# Substitutions in a minibinder against a Rhodobacterales glyoxalase

Glyoxalase target: MLIAATKYSDCEAALTFLRDVLGLSEHNVFRGEAGAIQHAQLRLGTGIFMFGPDTQQGDFGQFMISPADTGGRATVSLYAVMADVSGCFARVRDAGTEILLPLTAQDHGGSAFTCRDPGGHVWTVGDYDPQS

Starting binder: SKERERQFHALFIQQYAFPGGHAADIQDENGLLDEAAARAQFKKNGLSFDEFFAMQRSLFEIIVEAERAAS

The predicted pose of the binder on its target:
Amino acid sequence: MLIAATKYSDCEAALTFLRDVLGLSEHNVFRGEAGAIQHAQLRLGTGIFMFGPDTQQGDFGQFMISPADTGGRATVSLYAVMADVSGCFARVRDAGTEILLPLTAQDHGGSAFTCRDPGGHVWTVGDYDPQS
Amino acid sequence: SKERERQFHALFIQQYAFPGGHAADIQDENGLLDEAAARAQFKKNGLSFDEFFAMQRSLFEIIVEAERAAS
């Protein structure tokens, strides 16, 4: 089991996109006194994706940066396995999301597309499950 | 075990709970959660220790279940 963790400059935009557009399930959202997101946990199947604000600097946060602060490139991408890739693509397109690679058929069957989320992180959504 | 869970909480609080997370502020000499110290840090930052602790416990349970299923 792997759990991904990253940073966003706008955690509310990230939460809205990942939950409502990509379709990840909300597990926990921890907010401060002003209602600002301090930590969020989303699920997809058995996978967990966590995030928090890119202003967290302590012993760990000092090594973390969001793509907005790197000139727009990411060093890691996420592959989200979903049964309804075309439905997800329609939501992603209708939200005005930046499409990096369009919805295409894959050599092994099935389909996939690649997009950039509001924080600049790269997501591929596909129906190929390498564990099935 | 209780020791492993305390270590998990110490790690996640230090890394994810608040802007200036430092291990020295919330851990005992063995790297386990010092609950009194952690509660003081949450209060200082205007955050709910009980809310964050409950959230991280549910995550810890998912991790333990995934390990059990894989063994």

All structures and outcomes here are computed predictions, with nothing measured in the laboratory.

## Helices 3 and 1 of the binder

Trial 1, E51V, ranks worse than the starting design. Binder E51, in helix 3, lies against target F30. The variant cannot be placed on the target with confidence, so its contacts offer no explanation, although β-branched valine generally suits a helix less well than glutamate.

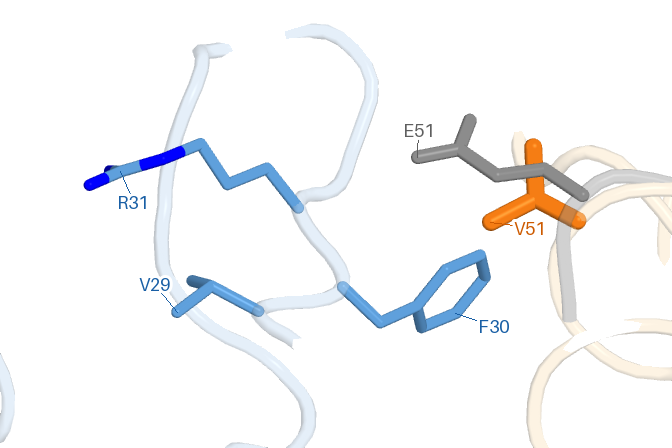
E51V, overlaid on the earlier pose near target V29, F30 and R31, with the old side chain gray, the new one orange and target residues blue. Each close-up shows one of several predicted models, with close polar atoms joined by dashes; only those that persist from model to model count as bonds in the text.

Trial 2, E51G/I62E, also gives a poorer predicted binder. Glycine removes the side chain that meets target F30, while glutamate puts a charge where binder I62 rests on target H27. The modelled pose is again unreliable, and either substitution could be responsible.

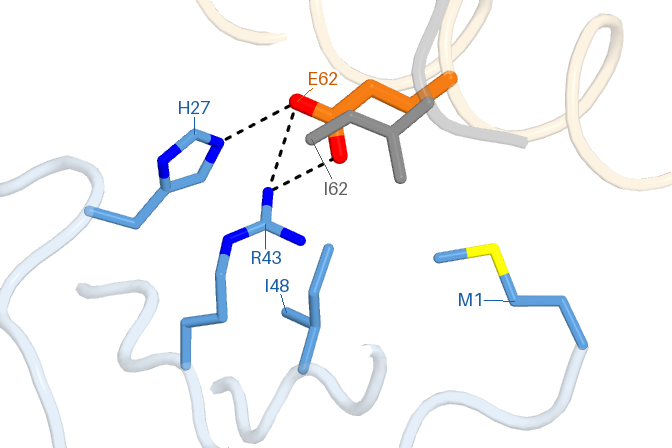
I62E with target M1, H27, R43 and I48.

In trial 3, Y16L/L59N ranks far worse. Binder Y16, in helix 1, touches target A5, H39, M50 and F60, and binder L59, in helix 3, meets target Q41 and I48. Losing an aromatic ring and making a nonpolar site polar may weaken packing from both helices, but no dependable pose is available to confirm this. The starting design remains the incumbent.

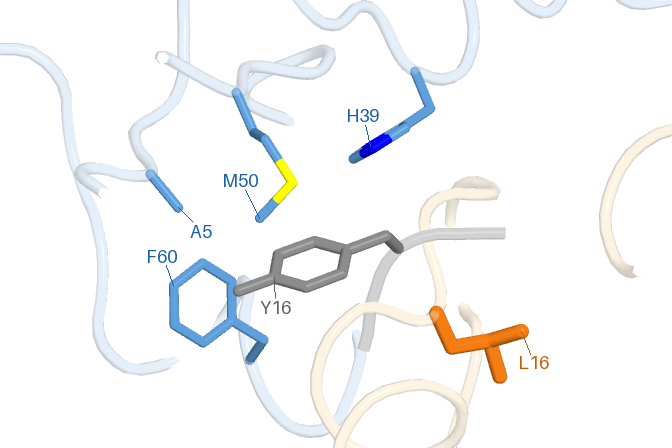
Y16L with target A5, H39, M50 and F60.

Trial 4, I62L, is predicted to improve binding and becomes the incumbent. Leucine keeps the contact with target H27 and also reaches R43 and I48 on the target's strands. Helix 1 changes partners too: binder Q15 leaves target F60 to hydrogen-bond with H39 and touch M50, binder F18 replaces Y16 against target A5, and binder F12 loses target M50. The gain may therefore reflect a wider resettling as much as the local fit of leucine.

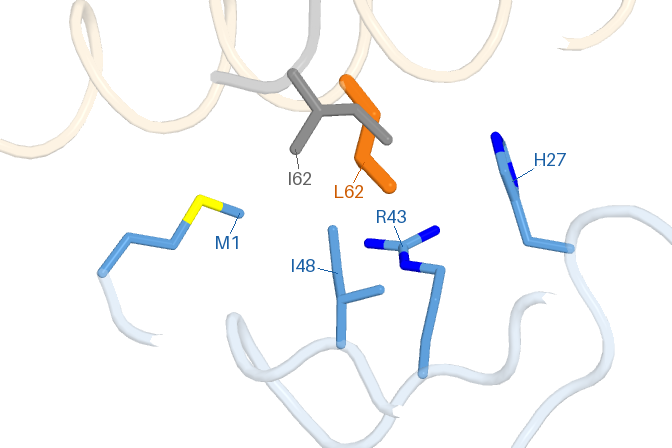
I62L with target M1, H27, R43 and I48.

With F18D/L62I, trial 5 ranks worse than the new incumbent. Binder F18 lies against target A5 and F60 and makes a backbone hydrogen bond with K7, whereas aspartate only grazes target G58. The restored isoleucine keeps target H27 and R43 but loses I48. A small charged group seems ill suited to the nonpolar site of the ring, though this trial cannot separate the substitutions.

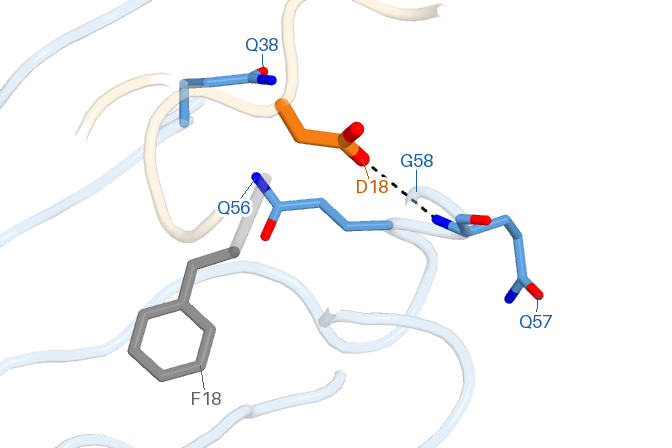
F18D, with the old binder overlaid on the new pose, near target Q38, Q56, Q57 and G58.

Trial 6, P19M/F53V, yields a far better predicted binder, and both substitutions are carried forward with I62L. At the end of helix 1, binder P19 touches target H39 and has a backbone hydrogen bond with target Q56; methionine instead stretches across target F30, Q38 and H39. Nearby, binder A17 gains target D59 and F60, and binder F18 gains target T6. Binder position 53, in helix 3, has no persistent target contact with either side chain. The contacts suggest that flexible methionine fills space proline cannot reach, but an indirect contribution from F53V remains possible.

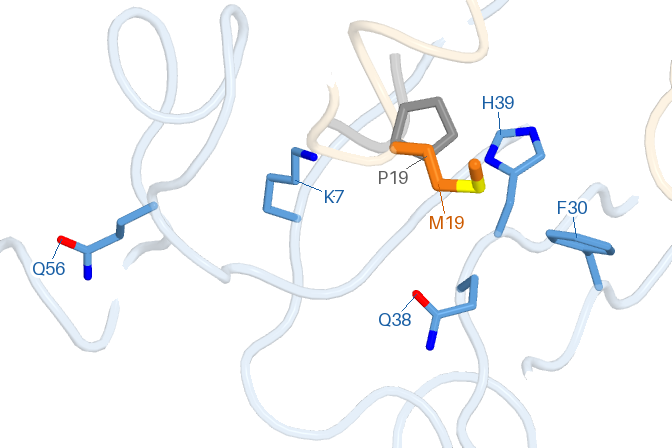
P19M with target K7, F30, Q38, H39 and Q56.

## The interface around target H27 and F30

In trial 7, S58Q/L62E is predicted to bind worse than the incumbent. Binder S58 hydrogen-bonds with target H27, while the longer glutamine leans on H27 and bonds to N28. Glutamate at binder position 62 forms a hydrogen bond with target H27 and a salt bridge with R43, but lacks leucine's contact with I48. The new polar interactions apparently do not repay what the pair gives up.

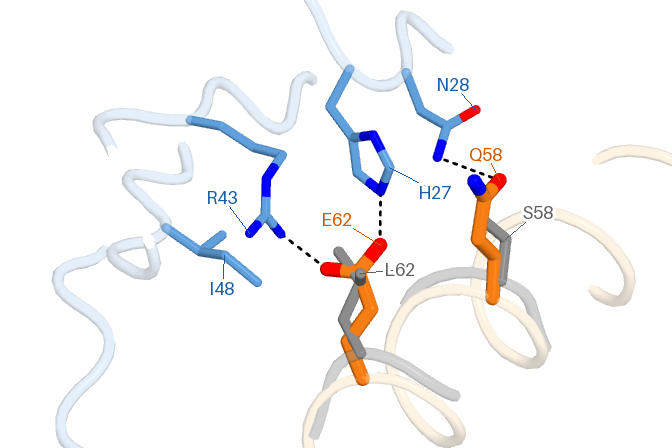
S58Q/L62E with target H27, N28, R43 and I48.

Trial 8, F42R/L62F, is far less likely to bind, by the model. Binder F42, in helix 2, sits against target F30, and arginine finds no lasting partner there. The following binder loop also loses the backbone hydrogen bond from G46 to target E33 and the contact of L47 with target Q38. Phenylalanine at binder position 62 retains target H27, R43 and I48. The losses point toward F42R, although the bulk of L62F may also carry a cost.

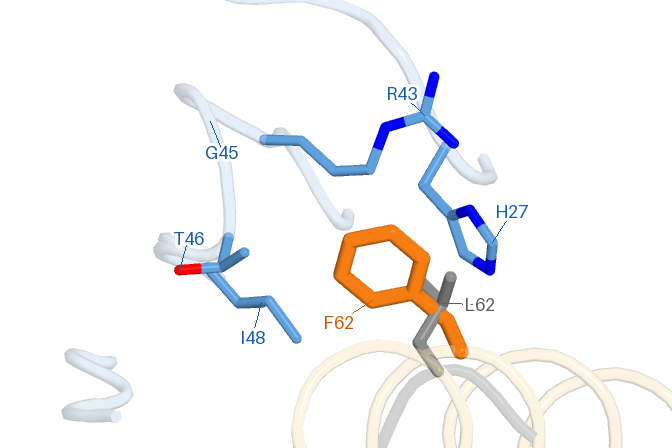
L62F with target H27, R43, G45, T46 and I48.

Trial 9 makes L62E alone, and it ranks worse. Glutamate still touches target H27 and I48 and forms a salt bridge with R43, while binder M55 loses its backbone hydrogen bond with target N28. Partly burying a carboxylate beside nonpolar target I48 plausibly costs more in lost hydration than the charge pair returns.

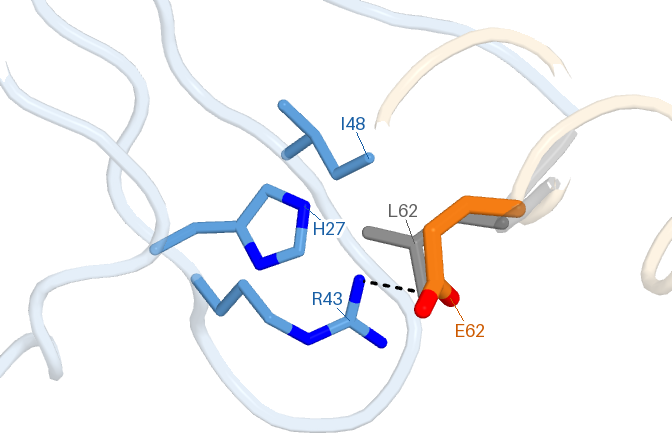
L62E with target H27, R43 and I48.

M19F/L47K, in trial 10, is a far poorer predicted binder. Phenylalanine at binder position 19 keeps target H39 but exchanges F30 and Q38 for target F51 and G52. In the loop after helix 2, lysine stays on target F30 and replaces leucine's packing against Q38 with a hydrogen bond. Binder F42 also loses target F30. Thinner nonpolar cover over that ring is a likely cause, though it cannot be assigned to one substitution.

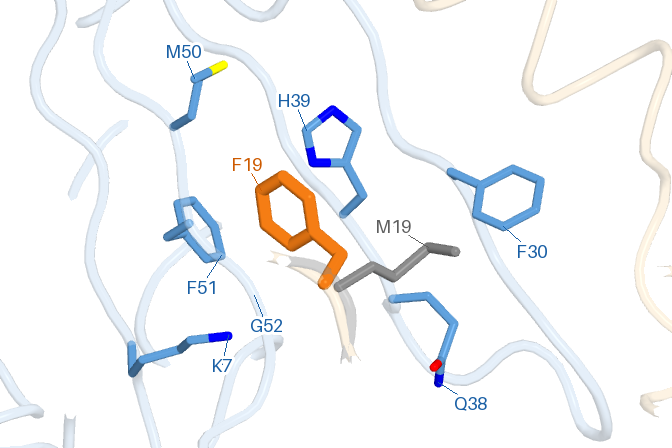
M19F with target F30, Q38, H39, F51 and G52.

## The binder's loops

Trial 11, Q14R/L47A, is predicted to impair binding. In helix 1, arginine lies against target F60, which binder Q14 only brushes. In the loop, alanine keeps target F30 but no longer reaches Q38 as binder L47 does. The shorter side chain may leave this patch less well filled, though the added charge could also matter.

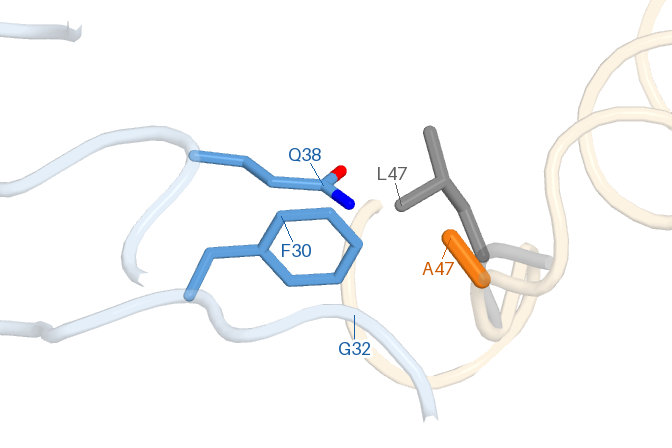
L47A with target F30, G32 and Q38.

In trial 12, S48Y ranks about level with the incumbent and is not kept. Binder S48, a loop residue, makes only glancing contact with target F30, whereas tyrosine rests on target E33. An aromatic ring against this charged loop residue appears to add little.

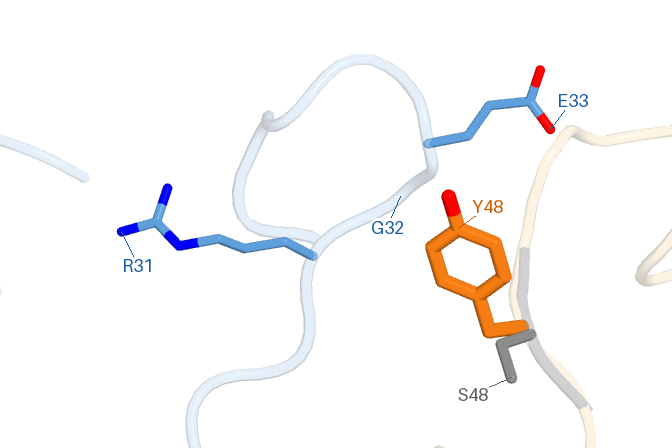
S48Y with target R31, G32 and E33.

Trial 13, H22L, leaves predicted binding essentially unchanged, and the incumbent stands. In the loop after helix 1, binder H22 touches target G58 and hydrogen-bonds with D59. Leucine contacts both without that bond, and binder A17 loses target D59. The histidine's hydrogen bond thus seems dispensable, or is offset by the new packing.

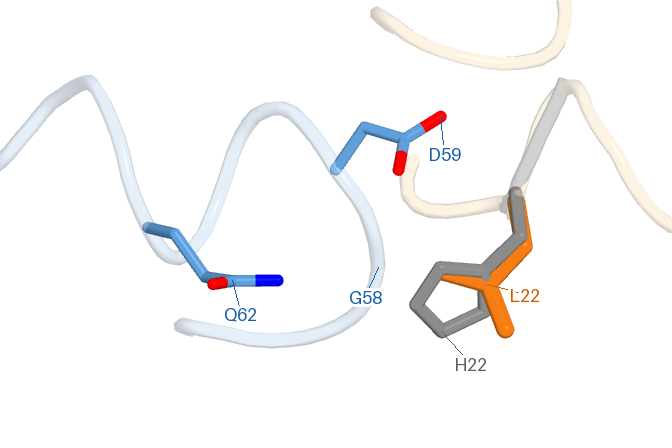
H22L with target G58, D59 and Q62.

## Contacts with the target's strands and E33 loop

F18Q, in trial 14, is less likely to bind, by the model. In the incumbent, binder F18 nestles among target A5, T6, K7, H39, F51, F60 and M64. Glutamine preserves the backbone hydrogen bond with K7 but packs only against F60. Since the backbone interaction survives, the loss probably reflects the value of a large nonpolar ring in this pocket.

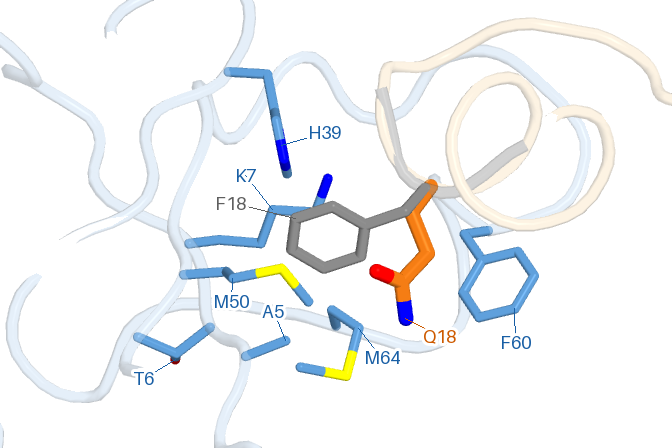
F18Q with target A5, T6, K7, H39, F60 and M64.

Trial 15, E3L/L62E, ranks worse. Binder position 3, early in helix 1, has no regular contact with the target before or after. Glutamate at position 62 again pairs with target R43 while touching H27 and I48. Binder M55 loses target V29 and its backbone bond with N28, and meets target H39 and Q41 instead. The resemblance to trial 9 suggests that L62E is enough to explain the result.

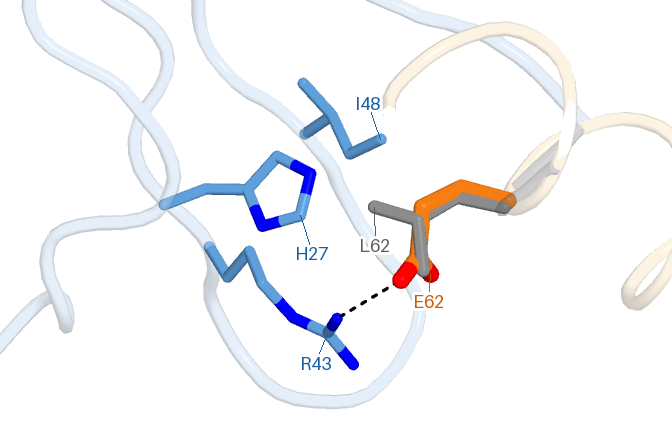
L62E with target H27, R43 and I48.

In trial 16, the reversion L62I ranks about the same, so leucine stays. Isoleucine now touches target H27, R43 and I48, just as leucine does. The advantage of leucine in trial 4 thus seems to depend on the rest of the binder: with P19M/F53V present, either isomer reaches target I48.

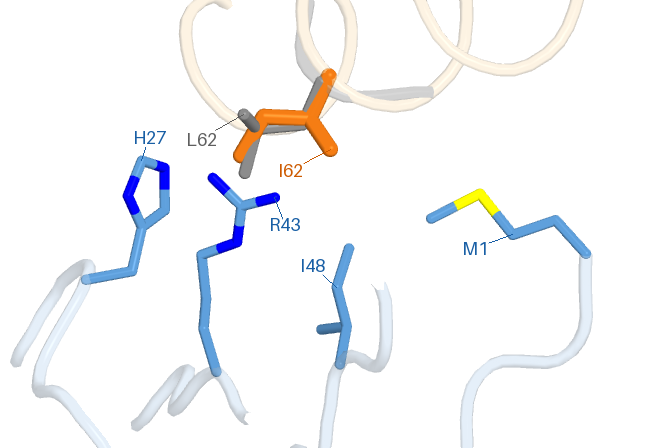
L62I with target M1, H27, R43 and I48.

Trial 17, G46M, is predicted to bind about as well as the incumbent and is not adopted. Binder G46 makes a hydrogen bond between its backbone and that of target E33, while methionine lies against E33 instead. The exchange may be roughly even, or this loop contact may contribute little.

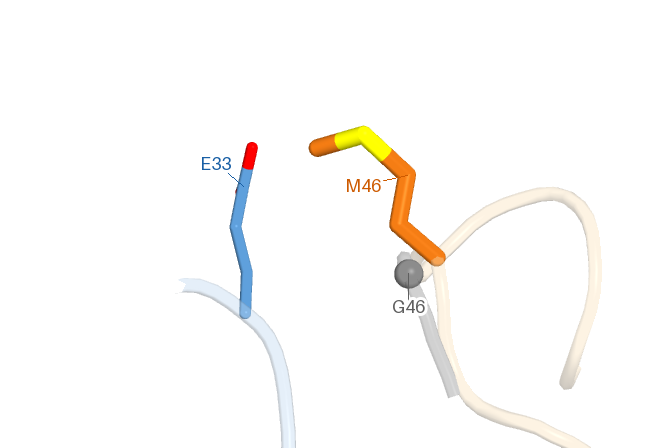
G46M with target E33.

## The interface as a whole

The best design carries P19M/F53V/I62L, from trials 4 and 6. It ranks far better than the starting design, and its interface is predicted with confidence.

Final binder: SKERERQFHALFIQQYAFMGGHAADIQDENGLLDEAAARAQFKKNGLSFDEFVAMQRSLFELIVEAERAAS

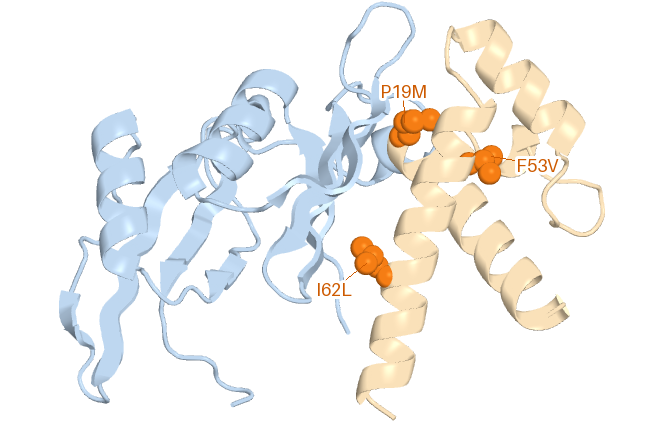
The final complex, with the target pale blue, the binder pale orange and the side chains of P19M/F53V/I62L as orange spheres.

The predictions favor large nonpolar side chains at the end of binder helix 1. F18 fills the pocket that includes target A5, F51, F60 and M64, and variants with glutamine or aspartate there rank worse. Flexible binder M19 spans target F30, Q38 and H39, although its benefit is seen only together with F53V. Target F30 is further enclosed by binder F42, L47, E51, F52 and M55. The results support keeping an aromatic ring at 42, leucine at 47 and glutamate at 51, with the caution that only E51 is substituted on its own.

Along helix 3, the predictions favor an aliphatic residue at binder position 62, against target H27, R43 and I48; leucine and isoleucine serve about equally in the final background. Binder L59, I63 and A66 extend this nonpolar face, and S58 hydrogen-bonds with target H27. The binder loop from G20 to A23 holds target G58 and D59 mainly through backbone hydrogen bonds, and the larger or more hydrophobic side chains tried at loop positions 22, 46 and 48 bring no predicted gain.

The changes to avoid, by the model, are a polar replacement for binder F18, substitutions that thin the packing around target F30, and glutamate at binder position 62, even when it forms a salt bridge with target R43.